# Mutations in a minibinder against a YolD-like family protein

The target was a YolD-like family protein from the Bacillus cereus group.

Target sequence: MIQEQNKIKKPLLDQQQLEEIGRILNQSLCREEIHISYYRQGYIHHEMVTVIKIDQYTREVITTDAFRNRSIFTIGEIVDCCLEK

Starting binder sequence: SELVEEIIRELREILNRFRKAFGSEDRKLRSVIREMIRELESEGKSISELRKILKKFLRAMPEVAKNSESPEEVRELYRELARVYFELARSQ

Structure prediction before any mutation:
């Protein structure tokens, strides 16, 4: 639970969590929307996005949302993702 | 169930907050929020039914934003609804 007045430390992910995130990002590429949680500026943020590109060299994930806004996340910022069922 | 009731309560709080803050200035947003509140009033919803309702709300938001005087507020509502949808999906 994030307190509105306090920043949190970046969550540490184990190898299994990192592999699962990578699997979901690749599985959803140019397909269904996913929910992502990412750490930025001391908080966990949430978005529903479609992944349109994964750049392994730059370690960036390029996404679009239902409003056609484009967002770029570094792979290191992503702390969780979930496919819609 | 207790989870469904808790989620519905949270959703109603979100919807009422947006209605109070922006509903008087944005007829489309007000109308959509009233419809969403109405859909949440029935009793005995299953988790599956609530997920379908939330997905329906989320799918409606881009069109609402196109007709809204406050499209950024519609996007904020979308983010709040999406957060709740994710919370519900993770609880399974």
């Amino acid at each position: 639970m994030i307190q509105e007045q306090n920043k949190i430390k970046k969550p540490l992910l184990d190898q299994q969590q990192l592999e699962e995130i990578g699997r979901i990002l690749n599985q959803s590429l140019c397909r269904e929307e996913i929910h992502i949680s990412y750490y930025r500026q001391g908080y966990i943020h949430h978005e529903m996005v479609t992944v349109i590109k994964i750049d392994q060299y730059t370690r960036e994930v390029i996404t679009t949302d239902a409003f056609r806004n484009r967002s770029i996340f570094t792979i290191g910022e992503i702390v969780d993702c979930c496919l819609e069922k | 169930s207790e989870l469904v009731e808790e989620i519905i309560r949270e959703l109603r709080e979100i919807l009422n907050r947006f209605r109070k803050a922006f509903g008087s200035e944005d007829r489309k947003l007000r109308s959509v929020i009233r419809e969403m509140i109405r859909e949440l009033e029935s009793e005995g919803k299953s988790i599956s039914e609530l997920r379908k309702i939330l997905k329906k709300f989320l799918r409606a938001m881009p069109e609402v934003a196109k007709n809204s005087e406050s499209p950024e507020e519609v996007r904020e509502l979308y983010r709040e609804l999406a957060r709740v949808y994710f919370e519900l999906a993770r609880s399974q």

All structures and binding changes described here were predicted by computation, and none was observed experimentally.

## Design 1: A65Y/Y78M

The predicted outcome of A65Y/Y78M was a large loss of binding relative to the starting design. The binder's A65, in helix 3, had rested against target F67, and its Y78, in helix 4, against target M48 and F67. The mutant could not be placed reliably on the target. Added bulk at 65 or loss of the ring at 78 may have disturbed this hydrophobic patch.

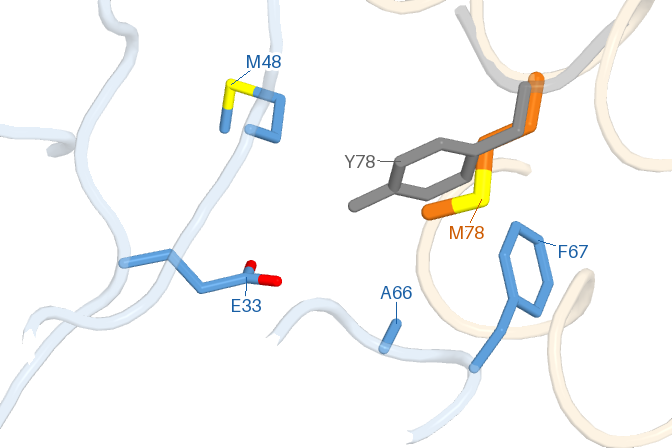
Y78M near target E33, M48, A66 and F67, with the old side chain in gray, the new one in orange and target residues in blue. Throughout, dashed lines are the polar contacts of just the one model drawn; the discussion ignores those that don't recur across predictions.

## Design 2: R79H/R83T

In the model, the R79H/R83T form gripped the target about as tightly as the starting design, which was retained. In helix 4, R79 had formed a salt bridge with target E47. H79 instead lay against E47 and M48 and hydrogen-bonded to the M48 backbone, while T83 preserved the contact of R83 with target H46. The binder's R75 took up a salt bridge with E47, perhaps compensating for the one lost.

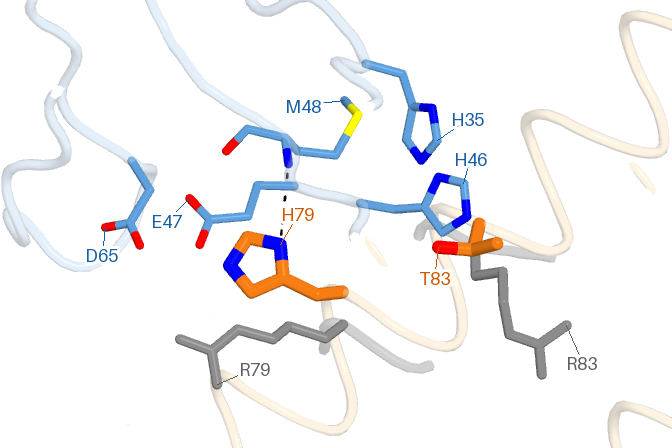
R79H and R83T with target H35, H46, E47, M48 and D65.

## Design 3: Y78E/A82V

Given Y78E/A82V, the binder was expected to bind far worse. Both original residues had touched target M48, and the mutant had no dependable bound structure. Glutamate brought a charge to a nonpolar surface and valine may have crowded the methionine, but their effects could not be separated.

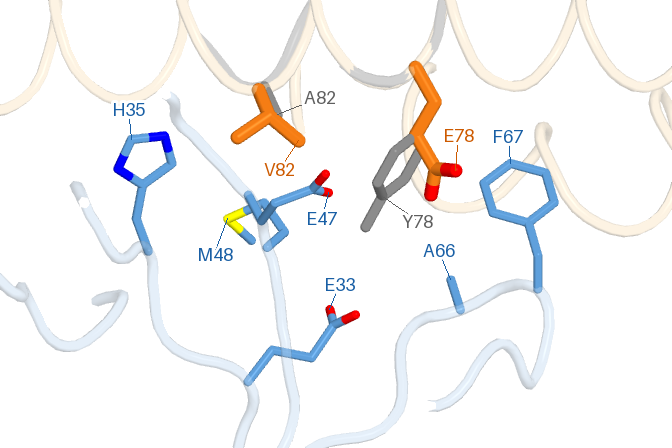
Y78E and A82V, laid onto the earlier design's pose, with target E33, H35, E47, M48, A66 and F67.

## Design 4: Y78F/R90L

Predicted binding with Y78F/R90L worsened sharply, and the binding mode became uncertain. Phenylalanine kept the ring that had contacted target M48 and F67, lacking only the hydroxyl. Leucine, near the end of helix 4, could not reproduce the salt bridge from R90 to target D80. Either polar group could have mattered.

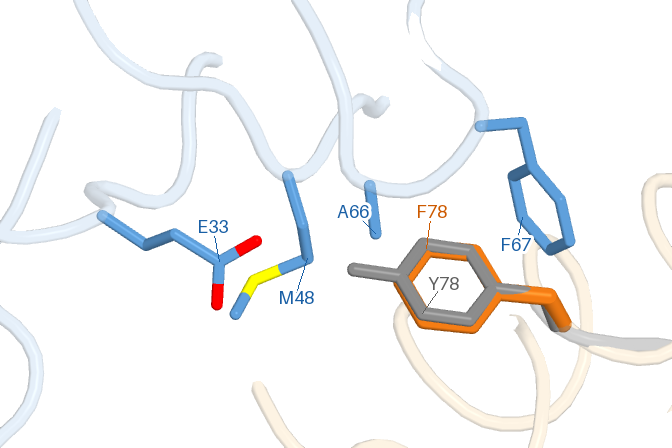
Y78F with target E33, M48, A66 and F67.

## Design 5: R51K/A65H

R51K/A65H left the binder about as potent in the model as the best design so far, and was not adopted. Lysine at 51, in helix 3, only grazed target K85, as arginine had. H65 met target F67 as alanine had, and the binder's F86 gained a contact with target M48. Position 65 thus seemed to have room for a ring, without an evident benefit.

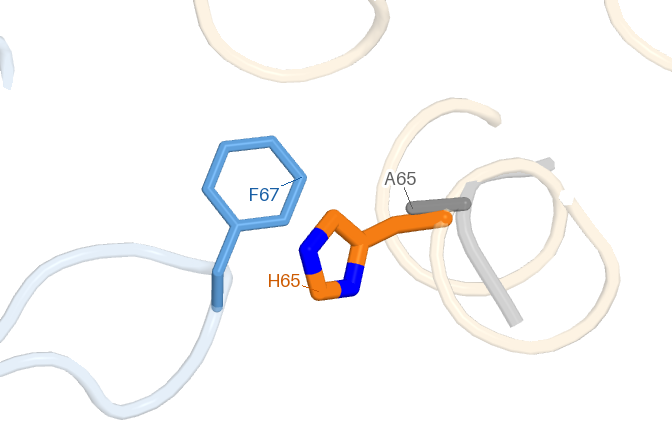
A65H beside target F67.

## Design 6: V74G/F86Y

According to the model, V74G/F86Y likely diminished binding, and no reliable complex was obtained. In helix 4, V74 had made no persistent contact with the target, whereas F86 had lain against target H35 and C82. Glycine tends to destabilize helices, so it could have acted through the fold, although the added hydroxyl at 86 was not assessed separately.

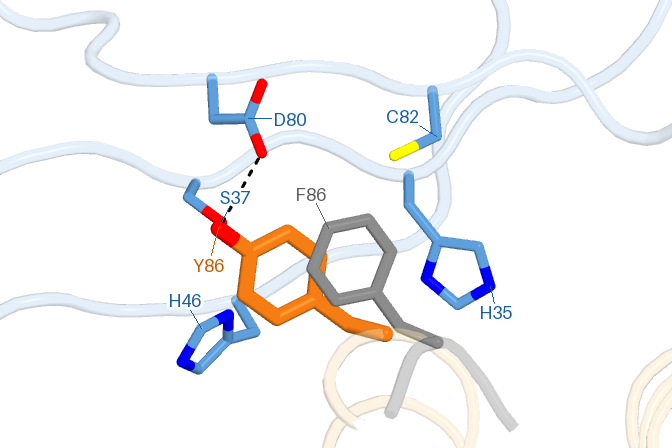
F86Y with target H35, S37, H46, D80 and C82.

## Design 7: Y78V/F86M

Y78V/F86M resulted in a large computed loss of binding. It removed the aromatic rings that had covered target M48 and F67 at one site and H35 and C82 at another. The mutant's position was unresolved, but a short valine and a flexible methionine plausibly offered poorer surfaces for packing.

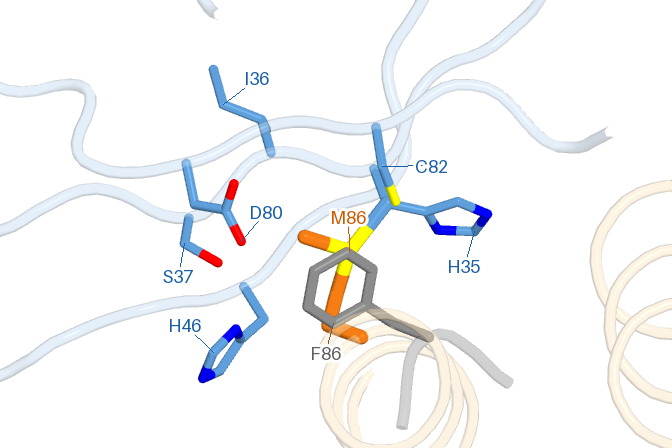
F86M with target H35, I36, S37, H46, D80 and C82.

## Design 8: R79N/R90K

The R79N/R90K form was predicted to hold the target less tightly, with no well-defined binding mode. The arginines had paired with target E47 and D80, respectively. Because design 2 had tolerated losing R79, suspicion fell more on position 90, where lysine kept the charge but lacked arginine's reach and broad hydrogen-bonding group.

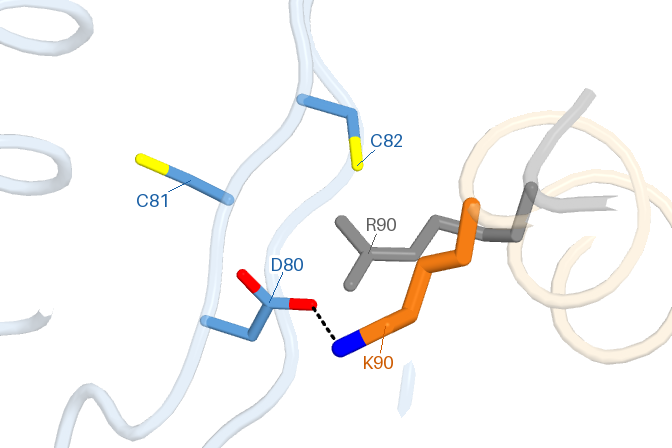
R90K with target D80, C81 and C82.

## Design 9: M61I/P62D

With M61I/P62D, the binder was expected to bind much more weakly. In helix 3, M61 had only brushed target F67, while P62 had sat against target A66 in the same loop. The model could not place the mutant with confidence. Exchanging a rigid, nonpolar proline for a charged residue may have altered both this contact and the local backbone.

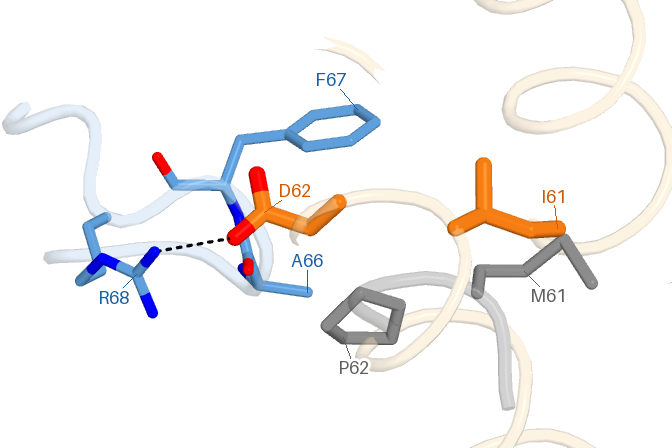
P62D and M61I with target A66, F67 and R68.

## Design 10: K55R/Y78T

Modelled binding with K55R/Y78T fell steeply, leaving no trustworthy complex. K55, in helix 3, had formed salt bridges with target E33 and E84, and arginine retained the necessary charge. Threonine at 78 was the more drastic change, probably too small to span target M48 and F67.

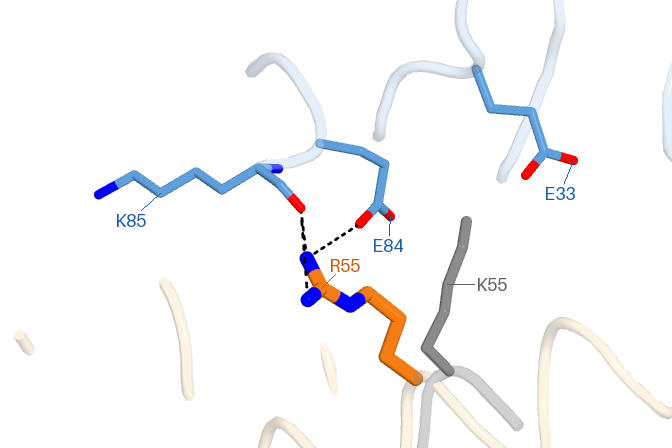
K55R with target E33, E84 and K85.

## Design 11: K55H/R90N

K55H/R90N rendered the binder far less potent in the prediction, and its placement was uncertain. Histidine is mostly uncharged at neutral pH and asparagine is neutral, so the salt bridges to target E33, E84 and D80 were probably forfeited together. The starting design remained the best design so far.

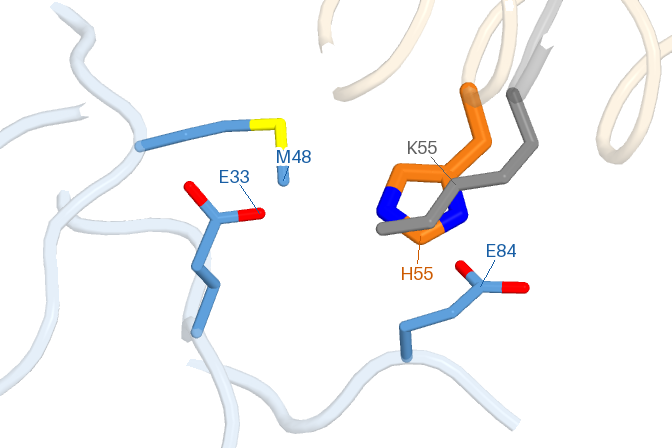
K55H with target E33, M48 and E84.

## Design 12: Y85K/F86Y

The model indicated that Y85K/F86Y greatly enhanced binding. In helix 4, Y85 had leaned on target E84; the new lysine touched target H35 and hydrogen-bonded to the backbone of the target's own K85. Y86 kept the phenylalanine's contacts with target H35 and C82, extended to H46 and hydrogen-bonded to D80. The binder's R90 also gained contact with target C82 and a hydrogen bond to the C81 backbone.

Tyrosine appeared to suit this site by combining a ring for packing with a hydroxyl for the nearby carboxylate. However, F86Y had also been part of the weaker design 6, so it could not be credited alone. Both mutations were carried forward.

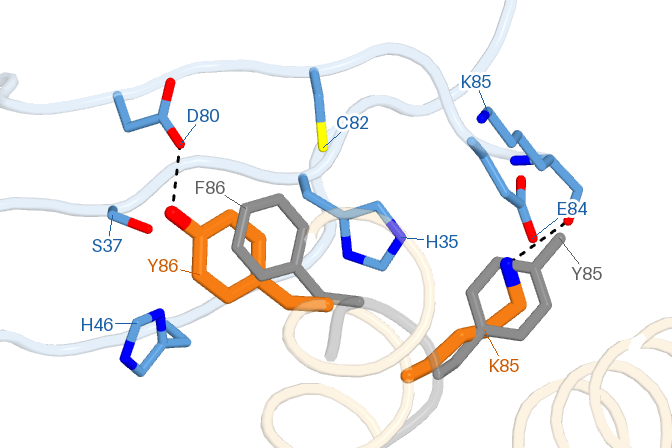
F86Y and Y85K with target H35, S37, H46, D80, C82, E84 and K85.

## Design 13: R75A/Y78E

The computed outcome of R75A/Y78E was a large loss of binding relative to design 12. There, R75 had lain against target F67, and Y78 against A66 and F67. No dependable structure emerged, but shortening one side chain and making the other acidic presumably left this hydrophobic loop poorly covered.

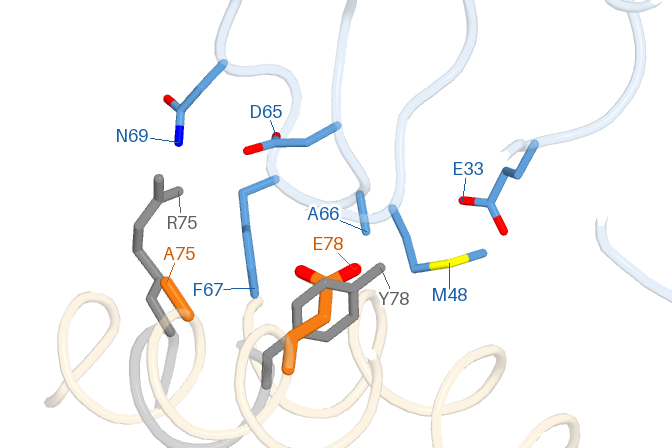
Y78E and R75A with target E33, M48, D65, A66, F67 and N69.

## Design 14: A65N/Y86E

The A65N/Y86E form gripped the target far less tightly in the model and had no reliable placement. Glutamate removed the ring lying among target H35, H46 and C82, and put a negative charge where tyrosine had hydrogen-bonded to D80. That seemed the likelier cause, since position 65, beside target F67, had earlier accommodated histidine.

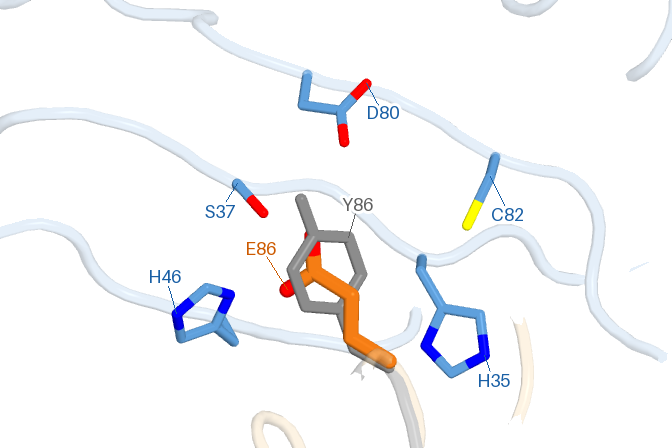
Y86E, laid onto the earlier design's pose, with target H35, S37, H46, D80 and C82.

## Design 15: R79K/R90E

Carrying R79K/R90E, the binder was predicted to bind far worse. K79 maintained the salt bridge with target E47. E90, however, lost the arginine's interactions with target D80, C81 and C82 and placed a like charge near D80, making repulsion a plausible explanation. Elsewhere, the binder's R75 gained contacts with target E47 and N69, and Y78 traded A66 for M48. Design 12 remained the best design so far.

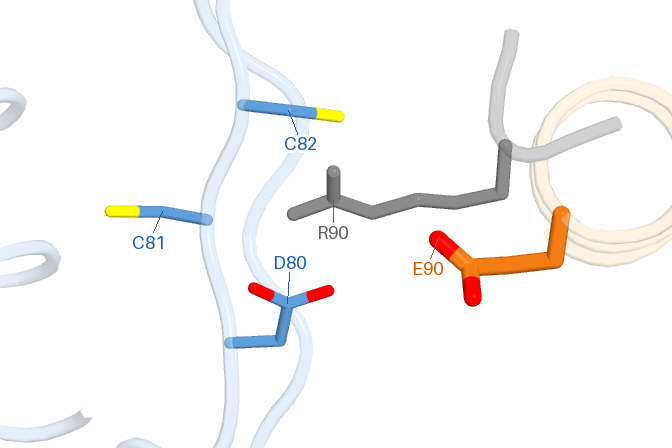
R90E with target D80, C81 and C82.

## Design 16: P71R/R79N

Predicted binding with P71R/R79N improved over design 12. In helix 4, P71 had made no lasting contact, whereas R71 reached the backbone of target F67 with a hydrogen bond. N79 gave up the salt bridge to target E47 but lay against that residue and hydrogen-bonded to the M48 backbone, much as histidine had.

The binder's V74 now touched target F67, R75 touched N69, and Y78 hydrogen-bonded to E33. Y78 lost its contact with A66, and the binder's K85 lost those with target H35 and K85. The new hydrogen bonds may have outweighed these losses, although neither mutation was isolated. Both were carried forward.

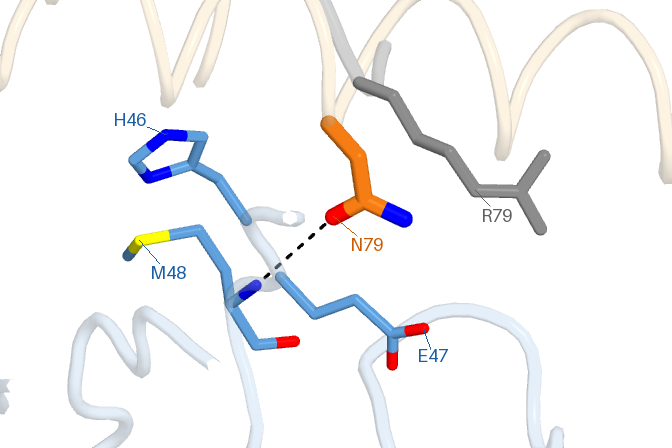
R79N with target H46, E47 and M48.

## Design 17: P62F/Y78I

P62F/Y78I made the binder much less potent in the model than design 16, with no clear binding mode. Phenylalanine may have been too bulky where proline had met target A66. Isoleucine, though hydrophobic, offered neither a ring for target M48 and F67 nor a hydroxyl for E33.

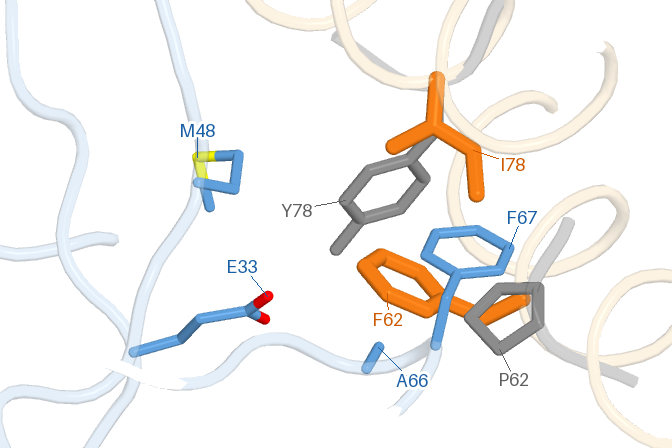
P62F and Y78I, laid onto the earlier design's pose, with target E33, M48, A66 and F67.

## Design 18: E49G/V74A

By the model's account, E49G/V74A likely strengthened binding relative to design 16, and both mutations were kept. Position 49, in helix 3, had no consistent target contact before or after. A74 only skimmed target F67, which valine had packed against, and the binder's R71 came near the like-charged target R68. These contacts did not explain the gain.

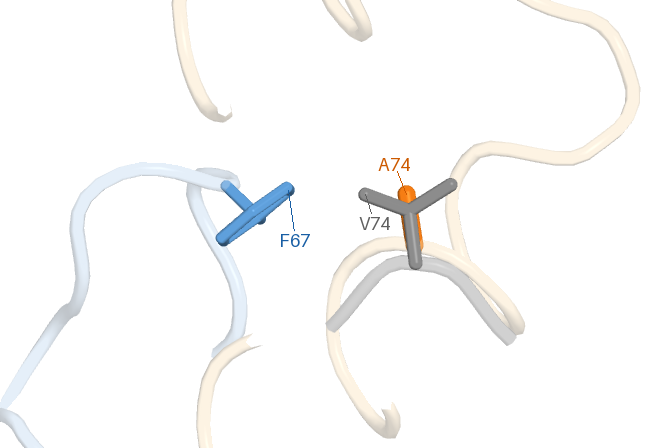
V74A beside target F67.

## Final design and preferences of the target

Design 18 was the best overall. It carried E49G/P71R/V74A/R79N/Y85K/F86Y, had a confidently modelled interface and was predicted to bind far better than the starting design.

Final binder sequence: SELVEEIIRELREILNRFRKAFGSEDRKLRSVIREMIRELESEGKSISGLRKILKKFLRAMPEVAKNSESREEARELYNELARVKYELARSQ

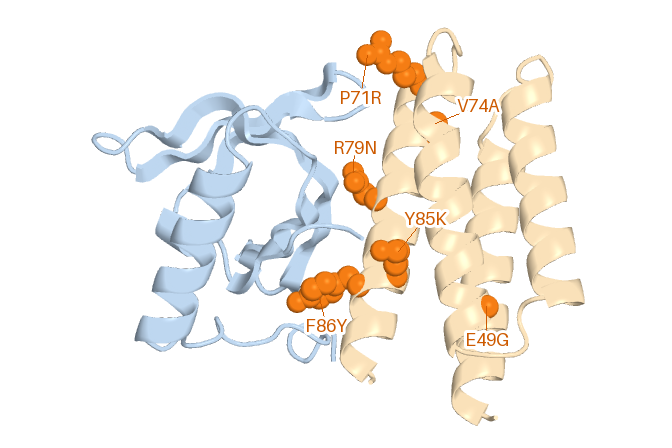
The whole final complex, with the target in pale blue, the binder in pale orange and side chains that differ from the start as orange spheres.

Because mutations came in pairs, preferences at single positions were inferences. The predictions favored an interface carried mainly by helix 4, with nonpolar cover for target M48, A66 and F67 from binder P62, A65, Y78 and A82 and the side chains of R71 and R75. Every design that replaced Y78, even with phenylalanine, was predicted to bind far worse, suggesting a need for both its ring and its hydroxyl, which reached target E33 in the final model.

Around target H35, H46, D80 and C82, the predictions favored tyrosine at binder position 86, together with lysine at 85 and arginine at 90. In the final model, K85 paired with target E84 and R90 with D80, and all replacements of R90 had accompanied predicted losses. Position 79 did not appear to need a charge: asparagine hydrogen-bonded to the target's M48 backbone, while R75 formed salt bridges with target E47 and D65.

The predictions argued against replacing Y78 or P62, removing the ring at 86, and placing acidic side chains at 86 or 90, where they would face target D80.